The binder covers one edge of a β-sheet in a DUF4286 domain-containing protein from Bacteroidia, along with the adjoining sheet face, where small polar side chains sit among hydrophobic ones. It is a 93-residue minibinder whose first strand pairs with that edge while its second helix lies across the face.

Target sequence: MISTVLIFNTSFYIDHADVEAWGRWTAERLLPEVEKAVGAVKVELFEVVSAESEESRVFSVQWRCDEEQLARVDDVLAELLEECITVIGVSATHFSSIMRRI

Starting binder: MRYEIELTPHIPVPIPVDADELERLLQRLFRREAESLRVRQEPNGILVITMRYRAPDARDDDEIFALGHELYERIARDVRAFVAELARRRGLN

Folding the sequences together gives this model.
């Protein structure tokens, strides 16, 4: 059995006008709901300063987890990301990435 | 250190697109980067693109994620160009 550490990243491209709303949603909904579903996992939040544009600021939320935790993170995130679009709007685009060390 | 990465952009588009046509285009444009690339459109109209790639020269997690942001921005740009051209063709109808 191989214990594998994974990084699950979600990067959000947020319109400048929506940054405060995104920050509140992230603190009040995203982070607590993932912790509730998965338990204590290492999470880090970054602004990706080099990706900022006239249109948007970019934030990266990264969870470090194992394969079992990843399935639960993936499930809860699907609903939360739909909620993000509803709360912030369709201008809030995102992508997810999963990294596995090989 | 080698990594296996799956990148999944969710891109809203204002008009219906042929997901298979876009998939073939993106597979050509990213043939050097992508080990695989698939496109589907959800019932709500959002395009979901799944791309697997490797970053053999990346030294740490930050370089992997930086490459992911670069690839996302390229994908988003190419999709927007595809949609804009499609909109122009339909507007001439």
């Amino acid at each position: 059995m191989i214990s594998t550490v994974l990084i699950f990243n979600t990067s959000f491209y947020i319109d400048h006008a929506d940054v405060e709303a995104w920050g509140r949603w992230t603190a009040e909904r995203l982070l607590p709901e993932v912790e509730k579903a998965v338990g204590a996992v290492k999470v880090e939040l970054f602004e990706v300063v080099s990706a900022e544009s006239e249109e948007s600021r970019v934030f990266s939320v990264q969870w470090r987890c194992d394969e079992e935790q990843l399935a639960r993170v993936d499930d809860v995130l699907a609903e939360l990301l739909e909620e993000c679009i509803t709360v912030i709007g369709v201008s809030a685009t995102h992508f997810s990435s999963i990294m596995r060390r090989i | 250190m080698r990594y296996e990465i799956e990148l999944t952009p969710h891109i809203p588009v204002p008009i219906p697109v042929d997901a298979d046509e876009l998939e073939r285009l993106l597979q050509r444009l990213f043939r050097r980067e992508a080990e695989s690339l698939r496109v589907r459109q959800e019932p709500n109209g959002i395009l979901v693109i799944t791309m697997r790639y490797r970053a053999p020269d990346a030294r740490d997690d930050d370089e992997i994620f930086a490459l992911g942001h670069e690839l996302y921005e390229r994908i988003a740009r190419d999709v927007r160009a595809f949609v804009a051209e499609l909109a122009r063709r339909r507007g001439l109808n």

All structures here are computed, and each change in binding reflects a prediction model's assessment of the interface, not a measurement. Each step mutates the best design so far, called the parent. Mutated residues belong to the binder, and the partners they touch belong to the target.

## Step 1: His10 to Leu, His69 to Trp

His10, in a loop, pairs backbones with target His94. On the helix, His69 hydrogen-bonds to Ser11 and touches Tyr13, Val48 and Phe95. The substitutions reduce predicted affinity. No reliable complex emerges, perhaps because tryptophan crowds the sheet.

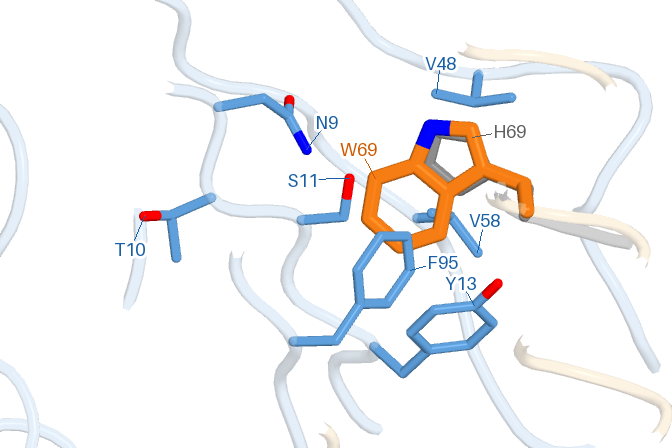
His69 to Trp on the parent's pose near Ser11 and Tyr13, with the old side chain gray, the new orange and target residues blue. Dashes in these pictures mark polar contacts in a single prediction; the discussion ignores those that don't recur across predictions.

## Step 2: His10 to Asp, Tyr72 to His

His10 rests against target His94, while the helix's Tyr72 touches Tyr13 and Phe95 and hydrogen-bonds to Thr93. The change greatly helps predicted binding, making this the new parent.

The binder shifts. Asp10 adds hydrogen bonds to His94, and His72 bonds to target Asn9, Ser11 and Ser97. A compact ring that donates and accepts hydrogen bonds plausibly suits this polar patch, though either mutation could drive the gain.

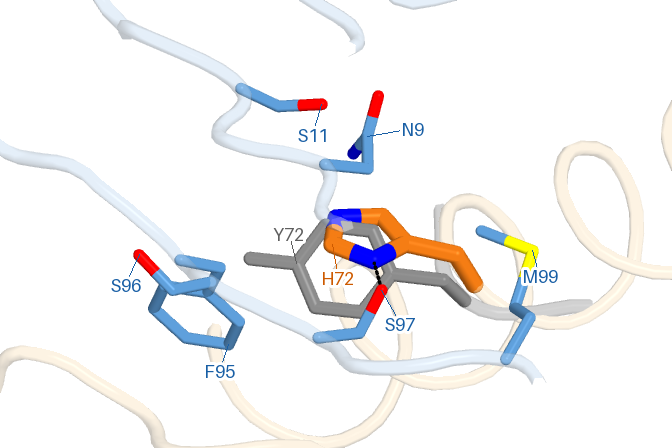
Tyr72 to His near target Asn9, Ser11 and Ser97, with the old binder laid onto the new pose.

## Step 3: Glu4 to Ala, Asp62 to Asn, Phe65 to Tyr, Glu73 to Asp

Glu4 and Asp62 form salt bridges with target Arg100 and Arg64, respectively. Phe65 touches Val5, Ile7 and Arg64, and Glu73 hydrogen-bonds to Ser11 and Tyr13. Under these mutations, predicted affinity drops sharply. The binder's placement becomes uncertain, possibly from losing two charges while adding a hydroxyl beside hydrophobic residues.

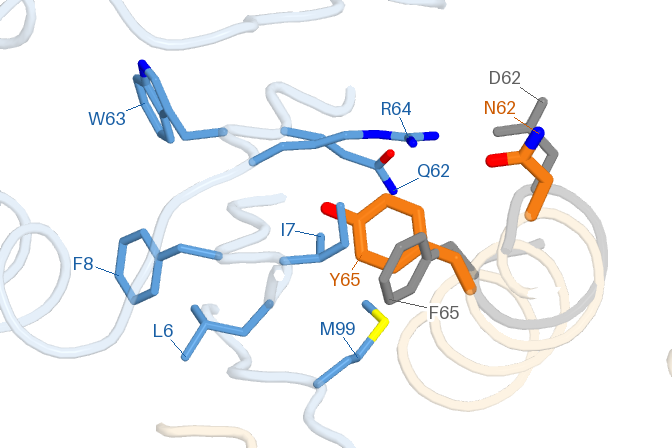
Phe65 to Tyr and Asp62 to Asn on the parent's pose, near target Ile7 and Arg64.

## Step 4: Glu4 to Trp, Glu6 to Met

These strand residues pair backbones with target Arg100 and Ile98. The substitutions greatly reduce modelled affinity, leaving no dependable pose. Removing two acids near the positive Arg100 may be responsible.

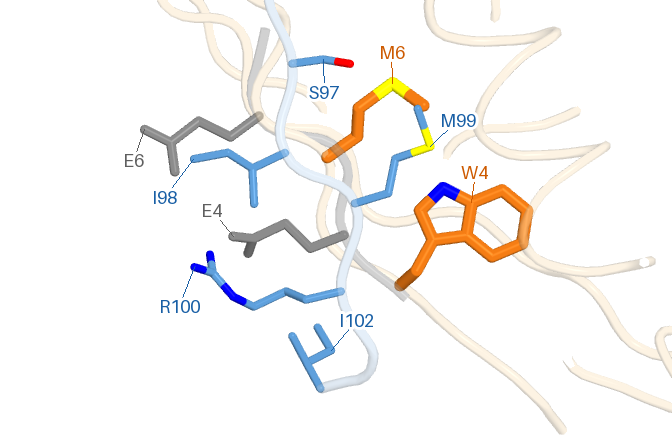
Glu4 to Trp and Glu6 to Met on the parent's pose, beside target Ile98 and Arg100.

## Step 5: Arg2 to Met, Pro9 to Val

Arg2 pairs with target Ile102, and Pro9, at the strand's far end, touches Phe95. The change badly hurts predicted binding. Both replacements keep those contacts, but the binder shifts and its Ile5 and Leu7 leave target Ser97, suggesting a less snug strand.

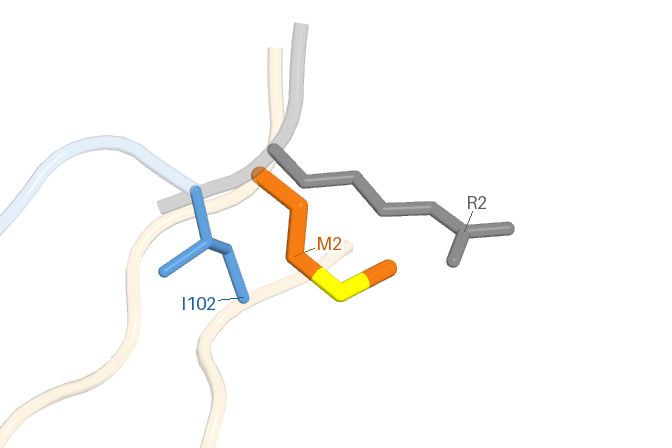
Arg2 to Met beside target Ile102.

## Step 6: Glu70 to Arg, His72 to Phe

On the helix, Glu70 has no lasting partner, while His72 bonds into the polar patch. Under this pair, expected affinity falls steeply. Arg70 finds no partner either, and Phe72 touches target Ser11, Phe95 and Ser97 without hydrogen bonds. Filling the space is apparently not enough.

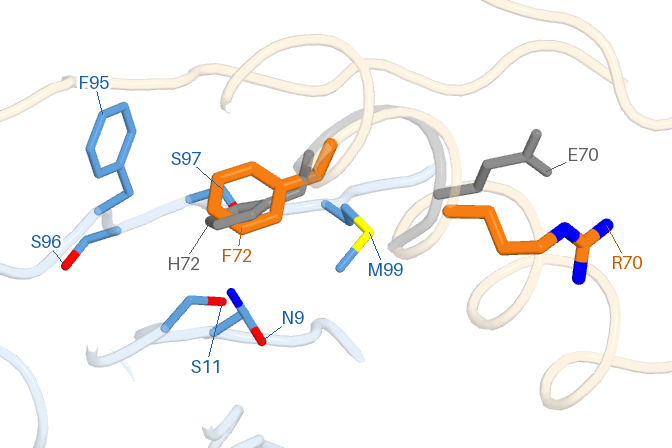
His72 to Phe and Glu70 to Arg, with target Asn9, Ser11 and Ser97.

## Step 7: Arg2 to Trp, His72 to Asp

Arg2 lies against target Ile102, and His72 links Asn9, Ser11 and Ser97. The substitutions strongly reduce predicted affinity, and no convincing complex forms. Aspartate is polar but may be too short to span the patch.

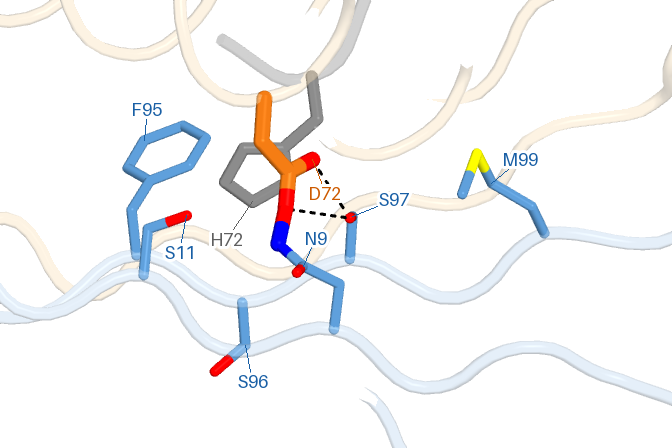
His72 to Asp among target Asn9, Ser11 and Ser97.

## Step 8: Phe65 to Val, His69 to Met

Phe65 covers target Val5, Ile7 and Arg64, while His69 touches Phe46 and Val48 and hydrogen-bonds to Ser60. The change severely hurts computed binding. Val65 reaches only Ile7 and Met69 only Asn9, so the helix probably loses much of its grip.

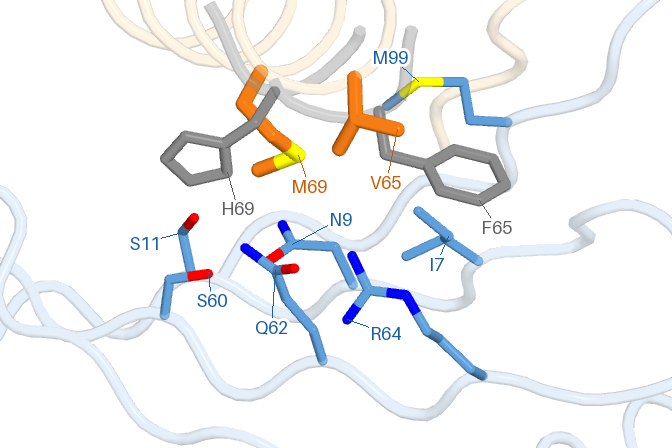
His69 to Met and Phe65 to Val near target Ile7, Asn9 and Ser60.

## Step 9: Glu4 to Asp, Glu73 to Met

Glu4 makes a salt bridge with target Arg100, while Glu73 bonds to Ser11 and Tyr13 and touches Val48. Under these mutations, predicted affinity goes up, and both carry forward.

Asp4 keeps the backbone pairing but loses the bridge, and Met73 keeps only the Val48 contact. Lost polar contacts hardly explain a gain, though methionine may be easier to bury beside valine than a charge is.

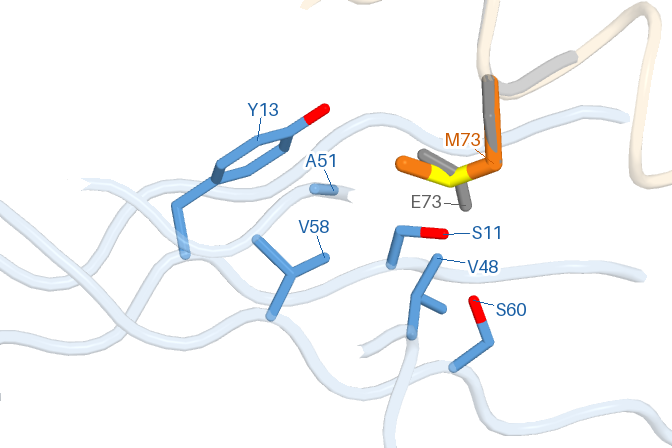
Glu73 to Met near target Ser11, Tyr13 and Val48.

## Step 10: Asp4 to Glu, Asp10 to Lys, His72 to Phe, Ala76 to Val

Asp4 pairs with target Arg100, Asp10 bonds to His94, His72 bonds to Ser11 and Ser97, and Ala76 touches Phe95. The substitutions greatly reduce expected affinity. The model cannot settle on a pose, plausibly because positions 10 and 72 both lose their hydrogen-bonding patterns.

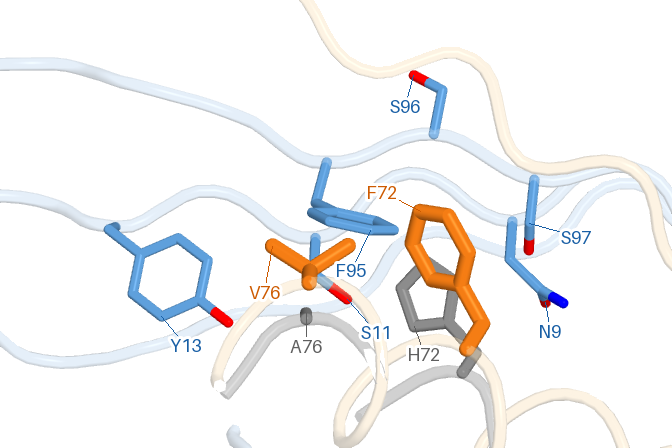
His72 to Phe and Ala76 to Val on the parent's pose, near target Ser11 and Phe95.

## Step 11: Tyr3 to Trp, Pro12 to Gln, Ile64 to Ser, His69 to Ile

Tyr3 leans on target Arg101 and Pro12 on Thr93. Ile64 grazes Met99, and His69 bonds to Ser60. The change hurts predicted binding badly, leaving the docking unresolved. Isoleucine cannot keep the Ser60 bond, one of several possible causes.

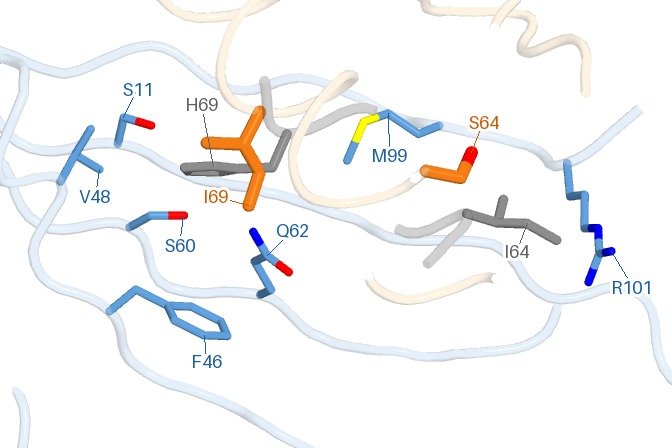
His69 to Ile and Ile64 to Ser near target Phe46, Ser60 and Met99.

## Step 12: Arg2 to Lys, Asp4 to Glu, Arg52 to His, Asn93 to Gln

Arg2, Asp4 and the third strand's Arg52 all touch target Ile102, while the terminal Asn93 has no regular contact. Under these mutations, modelled affinity rises, giving a new parent.

The Ile102 contacts persist, Glu4 regains its salt bridge to Arg100, and binder Glu6 forms another. Two acids around one arginine could explain the gain, but no mutation is tested alone.

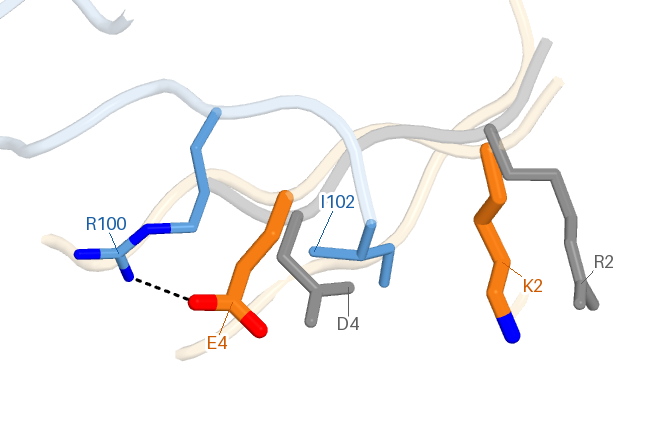
Asp4 to Glu and Arg2 to Lys beside target Arg100 and Ile102.

## Step 13: Asp10 to Thr, Asp62 to Phe

Asp10 hydrogen-bonds to target His94, and Asp62 pairs its charge with Arg64. The substitutions sharply reduce predicted affinity. No trustworthy pose remains, perhaps because two separate polar anchors change at once.

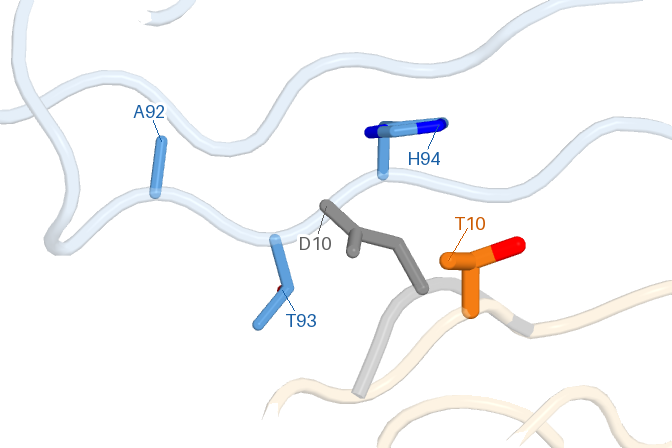
Asp10 to Thr beside target Ala92, Thr93 and His94.

## Step 14: Lys2 to Glu, Gly68 to Ser

Lys2 pairs with target Ile102, and the helix's Gly68 just brushes Met99. The change greatly hurts computed binding, and the binder has no clear position. These contacts do not explain so large a loss.

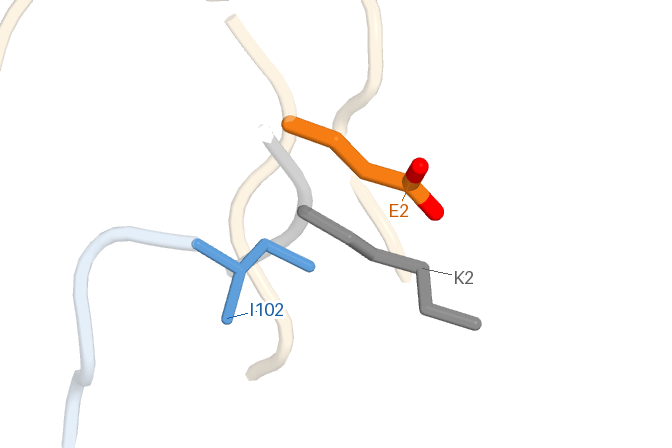
Lys2 to Glu beside target Ile102.

## Step 15: Met1 to Ala, His72 to Met, Ala76 to Pro, Arg80 to Lys

Met1 touches target Arg101, and His72 occupies the polar patch. Ala76 and Arg80 meet Phe95, with Arg80 also bonding to Thr93. Under these mutations, predicted affinity plunges, with no credible complex. Proline may distort the helix, and methionine is unlikely to replace histidine's hydrogen bonds.

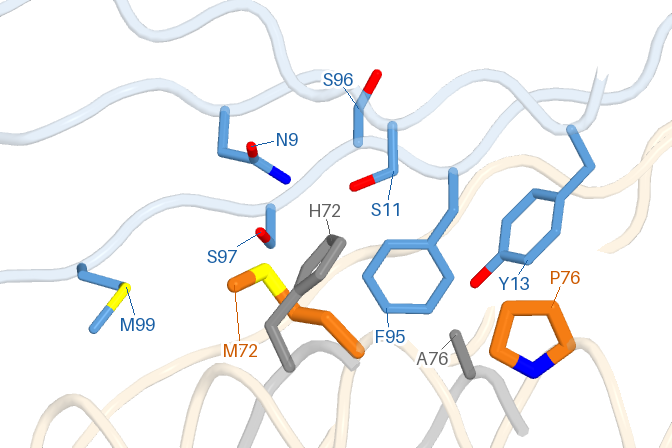
His72 to Met and Ala76 to Pro near target Ser11, Phe95 and Ser97.

## Step 16: Lys2 to Leu, Glu6 to Leu, Phe65 to Ala, His69 to Lys

Lys2 touches target Ile102, Glu6 bridges to Arg100, Phe65 covers Ile7 and Met99, and His69 meets Phe46, Val48 and Ser60. The substitutions greatly reduce modelled affinity. The pose becomes doubtful, possibly because alanine leaves a cavity and lysine brings charge to a largely hydrophobic spot.

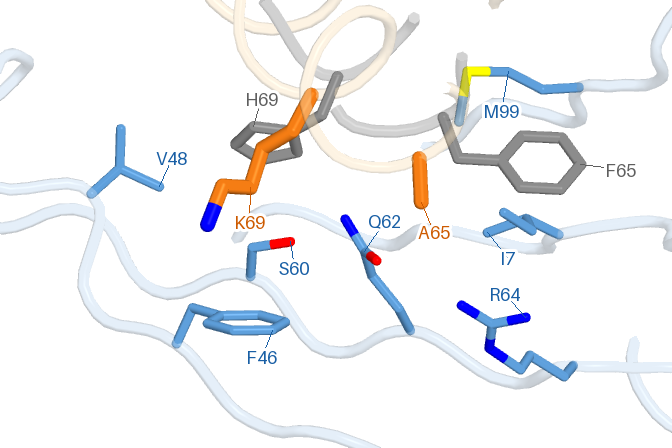
His69 to Lys and Phe65 to Ala near target Ile7, Phe46 and Met99.

## Step 17: Glu6 to Gln, Phe65 to Tyr, His72 to Phe, Arg80 to Lys

Glu6 engages target Arg100, Phe65 touches Ile7 and Met99, His72 holds the polar patch, and Arg80 bonds to Thr93. The change severely hurts predicted binding, and the model offers no firm placement. The swaps roughly preserve shape, so altered charge and hydrogen bonding are the likelier causes.

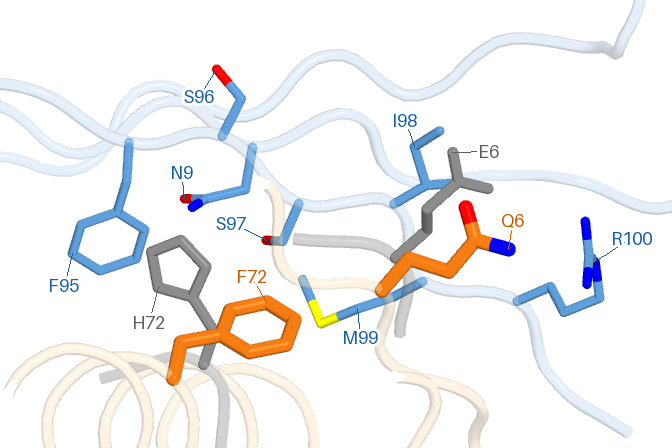
His72 to Phe and Glu6 to Gln near target Asn9, Ser97 and Arg100.

## What the target favors

The best design comes from step 12 and builds on steps 2 and 9. Its interface is confidently modelled, and its predicted binding is far better than the starting binder's.

Final binder: MKYEIELTPDIPVPIPVDADELERLLQRLFRREAESLRVRQEPNGILVITMHYRAPDARDDDEIFALGHELHMRIARDVRAFVAELARRRGLQ

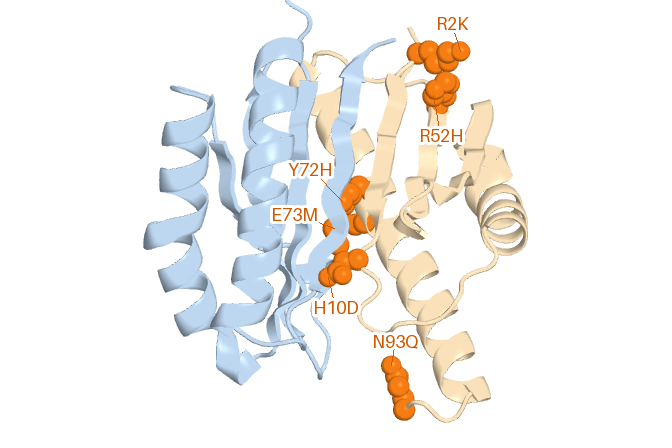
The final complex, with the target pale blue, the binder pale orange and side chains that differ from the start as orange spheres.

Because mutations always come in groups, each position's role is an inference. Along the sheet's edge, the predictions favor backbone pairing from binder positions 2, 4, 6, 8 and 10. They favor a basic residue at 2, acids at 4 and 6 near target Arg100, and aspartate at 10 against His94.

On the helix, they favor an acid at 62 for target Arg64, phenylalanine at 65 over Ile7 and Met99, and methionine at 73 beside Val48. Histidines suit the mixed surface, with 69 bonding to target Ser60 and 72 to Asn9, Ser11 and Ser97, while binder Ala76 and Arg80 help cover target Phe95. The predictions argue against trading those histidines for hydrophobic or charged side chains, shrinking position 65, or stripping the acids that face the target's arginines.